# Edits to an antibody Fv against an archaeal ribonuclease P protein

The target is archaeal ribonuclease P protein component 1: MITAKNLKKHELIGLEAEIITSNNEDLVGLKGKIVDETRNLIVLETKKGEKKILKKEATFKIKIQDEEVRVDGNVLVGRPEERIKK

The starting Fv, numbered sequentially along each chain, is: VH: QVQLKESGPGLVAPSQSLSITCTVSGFPLSKLYVHWVRQPPGKGLEWLGMMLRGGTTDYNSALKSRLSISKDNSKSQVFLKMNSLQTDDTAMYYCASNIPYESSGMAYWGQGTSVTVSS VL: DIVMTQSPSSLAMSVGQKVTMNCKSSQSLFDKAFNDNFLAWYQQKPGQSPKLLIYFASNRYSGVPDRFIGSGSGTDFTLTISSVEAEDLADYFCQQMFGDDYTFGGGTKVEIK

Here is the predicted structure of the unmutated complex.
């Protein structure tokens, strides 16, 4: 079960996310489901299509069950298996 | 290539429910956006709703209370359910799809299935 | 929601003539996050399913002949057939994929003389 405590070590695929801040202000407010990730990228699925977002250049609001967690994209750099090893 | 085929009941009595199955072949359903579109005889196209590849659904706001879209990726099937049919729901019903990184428009269409609502 | 208005409702042309049809939306279809206009054009020949011609207002879908040209932005869009052929007999529909409901225009019927 995903919690606010273990989110940064968890696989992100399947989670709903919204971009709260970004170096590219045109992305602020974009929201969707995370359908893929790489070391440096999150792919958001929206009705309009998919968008690749650099983790380190944004902060995200990620929905977990009944709550929303604000997370700096820098803490999400790396794949889940790399993040677990901290 | 992506192929779609609709299967539906043909004739439905008023006030009953419609169930249509869209069977996808030639490409993984899990990688597609799938839409439902209908066309009354001799008339234009009406978007009914969609299923994103991650499972999120969205519906035509005027019809939302009567519609449900679901899918089974392992069977490569997408399902449309529509409740409380009336005679003006008579139409050709299409499933259509796109690969989200290939195009934003609906590139792949089934042949459609005719649904007549009559007593 | 977003209303799509197509004009003309019908037209008849001889082979080789230029066909122009228009699509207007009640609000802008430009999305700043995607940097594109969410407008598609479809062809529906008699008795057939629609076929995608153009997406993002001006991008021809794979396999679509280069005589089909989409243009426009914001609220005003045009589909042009530069030299119409007999096989282009069809209804043509625009569709916005920007708003909450993905609405279609009412269509333009193209007949060949």
């Amino acid at each position: 079960m995903i919690t606010a405590k273990n989110l940064k070590k968890h696989e992100l695929i399947g989670l709903e996310a919204e971009i709260i801040t970004s170096n590219n202000e045109d992305l602020v407010g974009l929201k969707g489901k995370i359908v893929d990730e790489t070391r440096n990228l999150i792919v958001l699925e929206t009705k309009k299509g998919e968008k690749k977002i650099l983790k380190k250049e944004a902060t995200f609001k990620i929905k977990i069950q009944d709550e929303e967690v604000r997370v700096d994209g820098n803490v999400l750099v790396g794949r889940p298996e790399e993040r677990i090893k901290k | 290539q992506v192929q779609l085929k609709e299967s539906g009941p043909g004739l439905v009595a008023p006030s009953q429910s419609l169930s249509i199955t869209c069977t996808v072949s030639g490409f993984p359903l899990s990688k597609l956006y799938v839409h439902w579109v209908r066309q009354p005889p001799g008339k234009g196209l009406e978007w009914l709703g969609m299923m994103l590849r991650g499972g999120t659904t969205d519906y035509n706001s005027a019809l939302k209370s009567r519609l449900s879209i679901s899918k089974d990726n392992s069977k490569s099937q997408v399902f449309l359910k529509m409740n409380s049919l009336q005679t003006d729901d008579t139409a050709m019903y299409y499933c259509a799809s796109n690969i989200p990184y290939e195009s934003s428009g609906m590139a792949y269409w089934g042949q459609g299935t005719s649904v007549t609502v009559s007593s | 929601d977003i209303v799509m208005t197509q004009s003309p409702s019908s037209l008849a042309m001889s082979v080789g003539q230029k066909v122009t049809m228009n699509c207007k939306s009640s609000q802008s279809l430009f999305d700043k996050a995607f940097n594109d206009n969410f407008l598609a054009w479809y062809q529906q020949k008699p008795g057939q399913s629609p076929k995608l011609l153009i997406y993002f207002a001006s991008n021809r879908y794979s396999g679509v002949p280069d005589r089909f040209i989409g243009s426009g932005s914001g609220t005003d869009f045009t589909l042009t057939i530069s030299s119409v052929e007999a096989e282009d007999l069809a209804d043509y529909f625009c569709q916005q994929m920007f708003g909450d409901d993905y609405t279609f225009g009412g269509g333009t019927k193209v007949e060949i003389k």

All structures and effects on binding are computed predictions, with no laboratory measurement behind them.

## VL phenylalanine 38 to tyrosine and phenylalanine 98 to methionine

Both phenylalanines, in CDR-L1 and CDR-L3, lie against Lys48 in a target loop. Carrying these edits, the Fv is predicted to bind less well than the starting design. Tyr38 adds a hydrogen bond to target Lys51, but VL Asp31 loses its salt bridge to Lys48 and VH Gly54 its backbone hydrogen bonds, which may outweigh the gain.

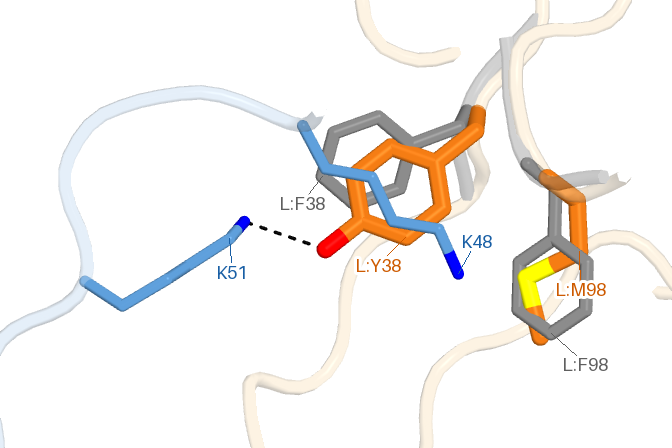
VL phenylalanine 38 to tyrosine and phenylalanine 98 to methionine near Lys48 and Lys51, with the old binder overlaid on the new pose (old side chains gray, new orange, target blue). Dashes in these pictures mark polar contacts in a single prediction; the text counts only contacts that most of the models share.

## VH tyrosine 33 to tryptophan and glycine 54 to serine

Tyr33 in CDR-H1 touches target Glu45 and Gly49 and hydrogen-bonds to the Thr46 backbone; Gly54 in CDR-H2 bonds to target Lys33 and Glu45. Of the two designs, the better predicted binder is the mutant, which becomes the best design so far. Trp33 covers target Lys47, Lys48 and Gly49, while Ser54 adds a side-chain hydrogen bond to Glu45. Either the broader ring or the hydroxyl could be responsible.

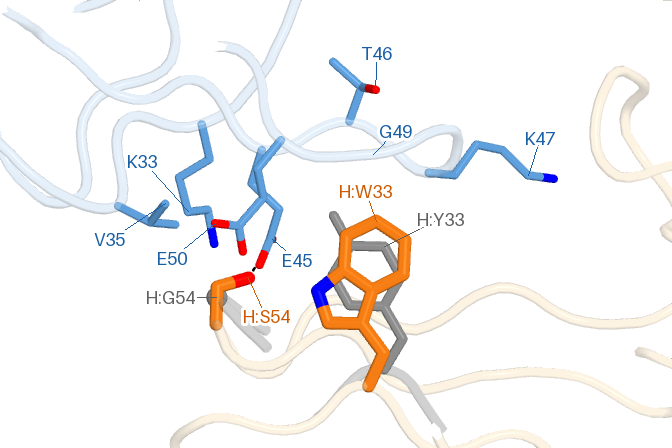
VH tyrosine 33 to tryptophan and glycine 54 to serine near target Glu45, Lys47 and Gly49.

## VL methionine 97 to aspartate, phenylalanine 98 to tyrosine and glycine 99 to tryptophan

In CDR-L3, Phe98 rests on target Lys48, while Met97 and Gly99 graze Lys48 and Lys47, respectively. The prediction is a large regression from the best design so far. Tyr98 keeps its contact, but Asp97 and Trp99 find no lasting partner, so their charge and bulk may simply disturb the loop.

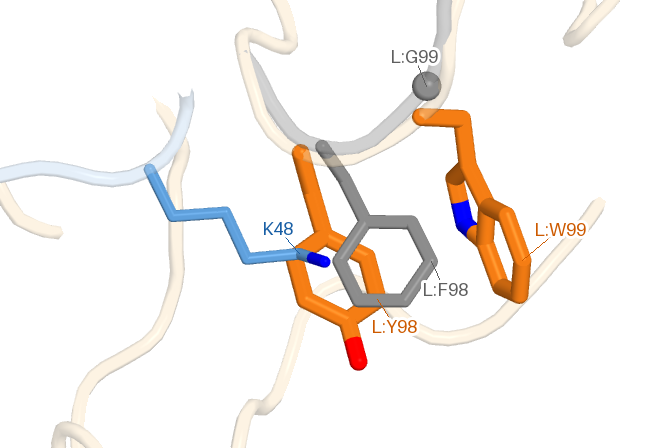
VL phenylalanine 98 to tyrosine and glycine 99 to tryptophan near target Lys48.

## VH serine 54 to tyrosine and VL aspartate 31 to glutamate

Ser54 hydrogen-bonds to target Glu45, and Asp31 in CDR-L1 pairs with target Lys48. Predicted binding is diminished in this mutant. Glu31 keeps the salt bridge, whereas Tyr54 leans on target Val35 and Glu45 without bonding to the glutamate, a possible cause.

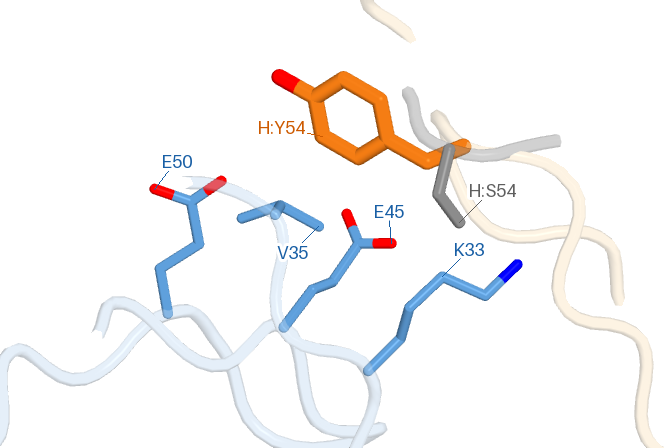
VH serine 54 to tyrosine near target Lys33, Val35 and Glu45.

## VH leucine 52 to phenylalanine and aspartate 58 to leucine

In CDR-H2, Leu52 contacts target Glu45 and Lys47, and Asp58 forms a salt bridge with Lys47. With these edits, modelled binding is severely impaired. The new residues touch the same partners, but leucine cannot offset the lysine's charge, and VH Trp33 loses both target lysines. Either change may contribute.

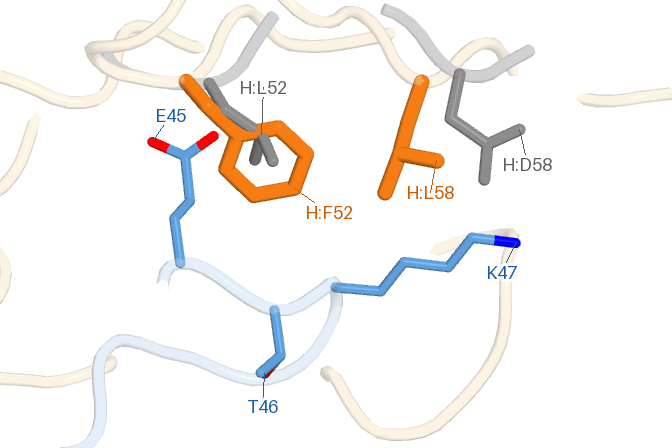
VH leucine 52 to phenylalanine and aspartate 58 to leucine near target Glu45 and Lys47.

## VH threonine 56 to valine and VL aspartate 100 to serine

Thr56 in CDR-H2 hydrogen-bonds to target Lys33, and Asp100 in CDR-L3 makes a backbone hydrogen bond to target Lys47. Of the two designs, the best so far is the stronger predicted binder. Ser100 retains its bond, but Val56, lacking a hydroxyl, only brushes Lys33. Losing that hydroxyl or the charge near Lys47 could explain the decline.

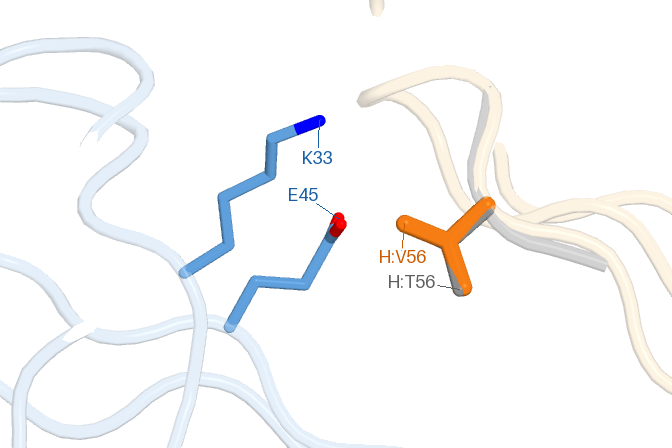
VH threonine 56 to valine near target Lys33 and Glu45.

## VL alanine 33 to isoleucine and phenylalanine 38 to glutamine

Ala33 in CDR-L1 touches target Leu30 and bonds through its backbone to target Lys51; Phe38 lies against Lys48. This pair is a predicted regression. Ile33 adds packing against Lys51, but Gln38 scarcely reaches Lys48, suggesting that the lysine's hydrocarbon stem misses the ring.

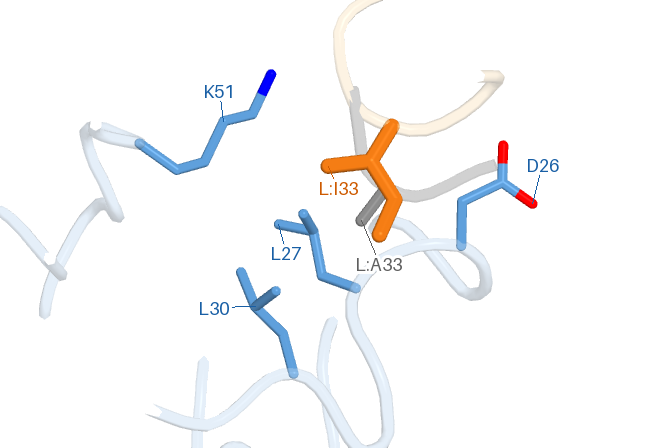
VL alanine 33 to isoleucine near target Leu30 and Lys51.

## VH aspartate 58 to glutamate, VL aspartate 31 to glutamate and VL phenylalanine 38 to tyrosine

Asp58 pairs with target Lys47, while Asp31 and Phe38 engage target Lys48. Expected binding is greatly diminished. The mutant cannot be placed reliably on the target, so contacts offer no explanation, although each edit is chemically conservative.

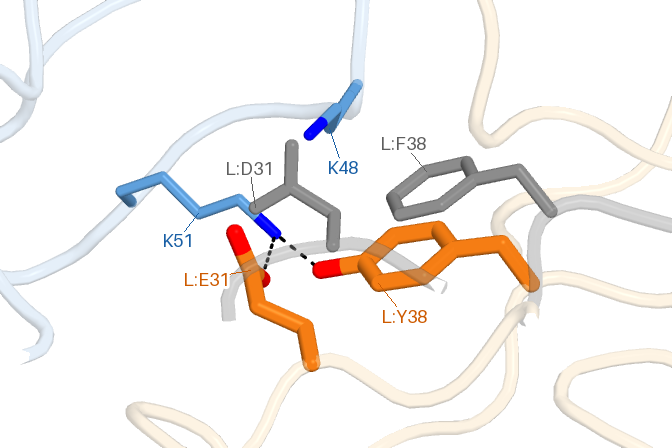
VL phenylalanine 38 to tyrosine and aspartate 31 to glutamate near target Lys48 and Lys51.

## VL phenylalanine 98 to leucine

Phe98 sits against target Lys48. Carrying leucine, the Fv is about unchanged in predicted binding, and the edit is not kept. Leu98 makes the same contact, so an aromatic ring appears unnecessary here.

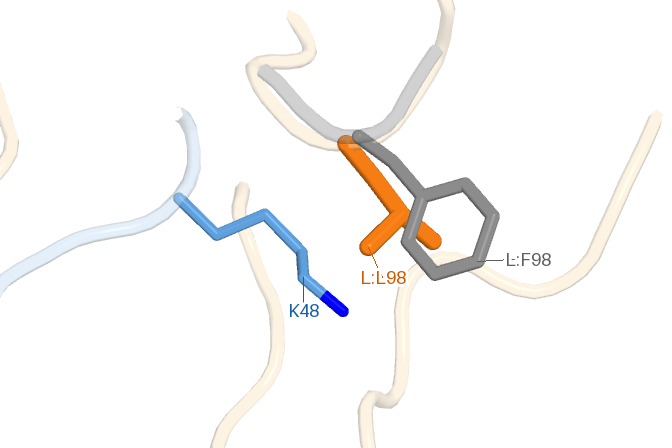
VL phenylalanine 98 to leucine near target Lys48.

## VH serine 54 to threonine, VL phenylalanine 34 to tryptophan and VL phenylalanine 98 to valine

Ser54 bonds to target Glu45, Phe34 in CDR-L1 spans target Lys48, Gly49 and Lys51, and Phe98 touches Lys48. The best design so far is by far the better predicted binder. Thr54 keeps its bonds and Trp34 also reaches target Leu30 and Thr46, but the short Val98 nearly loses Lys48. That gap, or crowding by the larger residues, may be the cause.

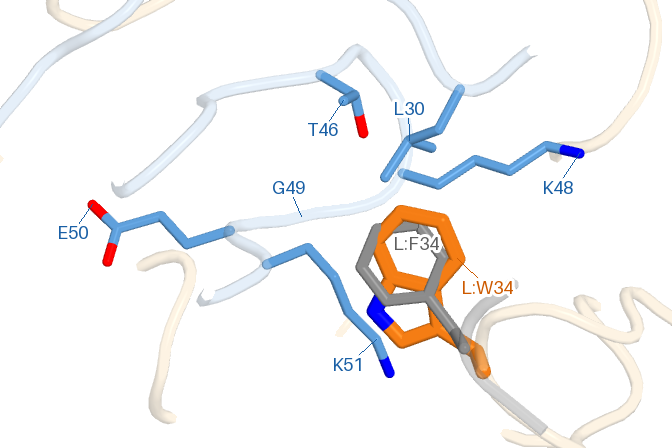
VL phenylalanine 34 to tryptophan near target Leu30, Thr46, Lys48, Gly49 and Lys51.

## VH serine 54 to lysine and VL phenylalanine 98 to glutamate

Ser54 bonds to target Glu45, and Phe98 covers target Lys48. The computed result is a large regression. Glu98 gains a salt bridge to Lys48, but Lys54 leaves Glu45 for target Val35. The new charge pair may not repay the lost hydrogen bonds and nonpolar packing.

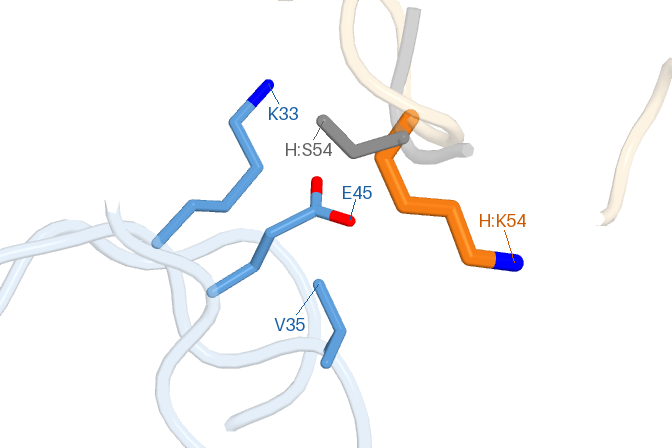
VH serine 54 to lysine near target Lys33, Val35 and Glu45.

## VL phenylalanine 34 to arginine and aspartate 100 to serine

Phe34 contacts target Lys48, Gly49 and Lys51, and the Asp100 backbone bonds to target Lys47. Predicted binding falls sharply in this mutant. No dependable pose emerges, though adding a positive charge and removing a negative one beside these lysines plausibly causes repulsion.

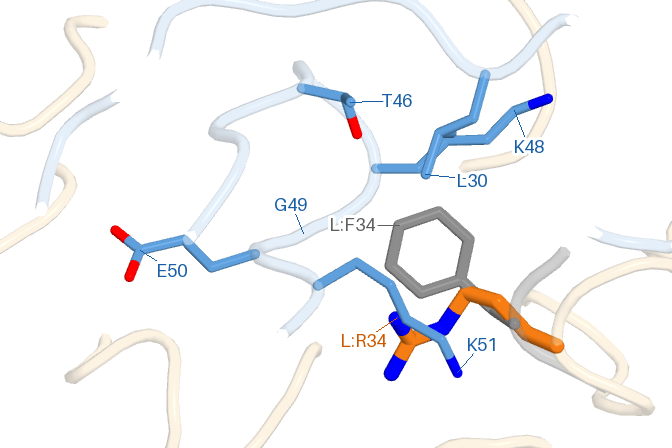
VL phenylalanine 34 to arginine, overlaid on the earlier design's pose, near target Lys48, Gly49 and Lys51.

## VH leucine 52 to isoleucine, arginine 53 to leucine and threonine 56 to glycine

Along CDR-H2, Leu52 touches target Glu45 and Lys47, Arg53 forms a salt bridge with target Glu50, and Thr56 bonds to target Lys33. Carrying these edits, the Fv is heavily impaired in predicted binding. Ile52 loses Lys47, Leu53 loses the salt bridge and Gly56 loses Lys33; the losses probably add up.

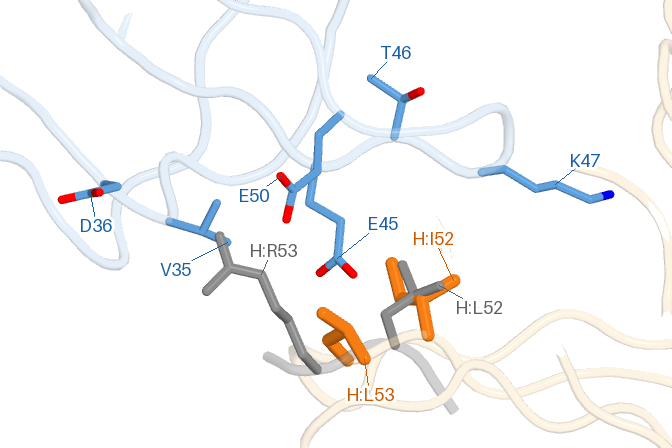
VH arginine 53 to leucine and leucine 52 to isoleucine near target Glu45, Lys47 and Glu50.

## VH leucine 52 to arginine

Leu52 lies against target Glu45 and Lys47. Of the two designs, the mutant is the better predicted binder and becomes the best design so far. Arg52 keeps both contacts, VH Trp33 gains a hydrogen bond to target Glu50, and VH Tyr101 reaches target Lys52, although VH Asp58 loses its salt bridge to Lys47. Arginine's long stem may preserve packing while its charge suits nearby Glu45, even without a direct salt bridge.

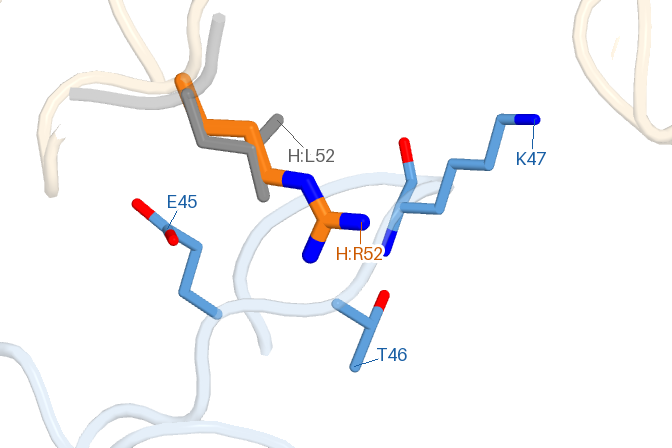
VH leucine 52 to arginine near target Glu45, Thr46 and Lys47.

## VL aspartate 36 to glutamate, aspartate 100 to glutamate and tyrosine 102 to aspartate

Asp36 in CDR-L1 makes no lasting target contact; in CDR-L3, Asp100 and Tyr102 both hydrogen-bond to target Lys47. The prediction is an improvement on the best design so far, and all three edits are carried forward. Glu36 remains unengaged and Glu100 only grazes Lys47, but Asp102 forms a salt bridge with it and VL Gly99 adds a backbone hydrogen bond. Restoring a charged partner for Lys47 is a plausible reason, though no edit is tested alone.

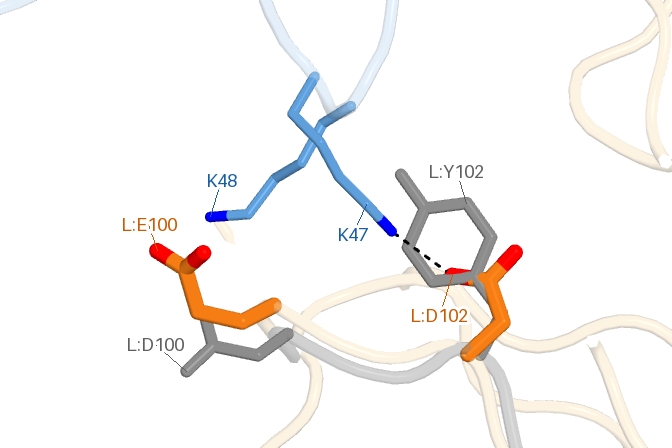
VL tyrosine 102 to aspartate and aspartate 100 to glutamate near target Lys47 and Lys48.

## VH methionine 50 to proline and serine 54 to proline

In CDR-H2, Met50 touches target Lys47 and Ser54 bonds to target Glu45. Modelled binding is greatly diminished. Pro50 loses Lys47, and Pro54 meets target Lys33, Val35 and Glu45 without hydrogen bonds. Proline lacks both a hydroxyl and a backbone NH, and its rigidity may also distort the loop.

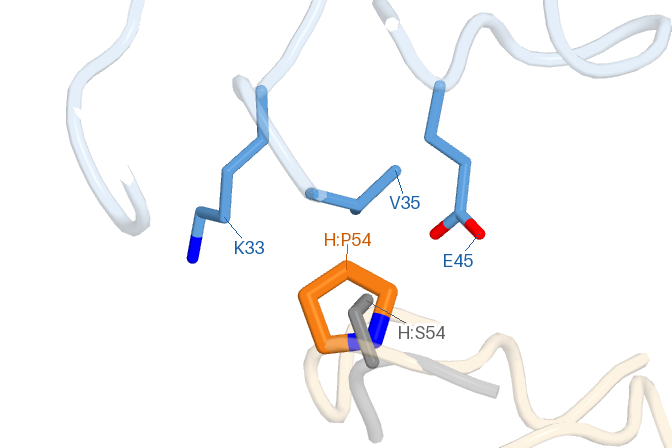
VH serine 54 to proline near target Lys33, Val35 and Glu45.

## VH aspartate 58 to isoleucine

Asp58 now touches target Lys47 without a salt bridge. Carrying isoleucine, the Fv is predicted to bind less well than the best design so far. Ile58 keeps the contact, but VH Met50 loses Lys47 and VH Thr56 its bond to target Lys33. Aspartate's compact shape and charge may help hold this patch together.

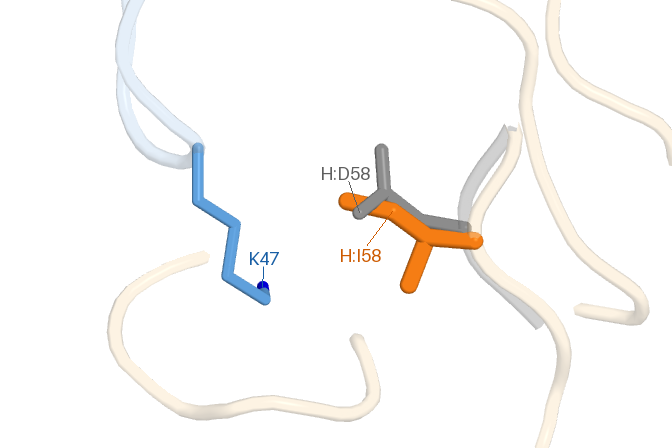
VH aspartate 58 to isoleucine near target Lys47.

## The final design and what the predictions favor

The best design overall carries VH Trp33, Arg52 and Ser54 with VL Glu36, Glu100 and Asp102. It is predicted to bind far better than the start, with a confidently modelled interface.

Its sequence is: VH: QVQLKESGPGLVAPSQSLSITCTVSGFPLSKLWVHWVRQPPGKGLEWLGMMRRSGTTDYNSALKSRLSISKDNSKSQVFLKMNSLQTDDTAMYYCASNIPYESSGMAYWGQGTSVTVSS VL: DIVMTQSPSSLAMSVGQKVTMNCKSSQSLFDKAFNENFLAWYQQKPGQSPKLLIYFASNRYSGVPDRFIGSGSGTDFTLTISSVEAEDLADYFCQQMFGEDDTFGGGTKVEIK

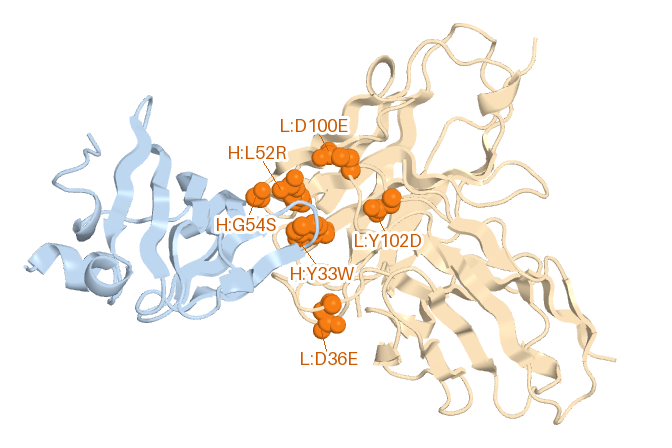
The final complex, with the target pale blue, the binder pale orange and side chains that differ from the start as orange spheres.

The predictions favor a binder that matches the charges of the target's Glu45 to Glu50 turn and covers its lysine stems. Target Lys47 suits nearby aspartates at VL 102 and VH 58, with packing from VH Trp33 and Met50. Target Lys48 suits VL Asp31, a ring at VL 38, and phenylalanine or leucine at VL 98, while VL Phe34 covers target Gly49 and Lys51. The acidic side suits arginines at VH 52, beside target Glu45, and VH 53, paired with target Asp36 and Glu50. Small hydroxyl residues, VH Ser54 and Thr56, bond to target Glu45 and Lys33.

The predictions disfavor a hydrophobic residue at VH 58. On less certain evidence from combined edits, they also argue against bulk or proline at VH 54, removing VH Arg53 or the VH Thr56 hydroxyl, bulk at VL 99, and positive charge at VL 34.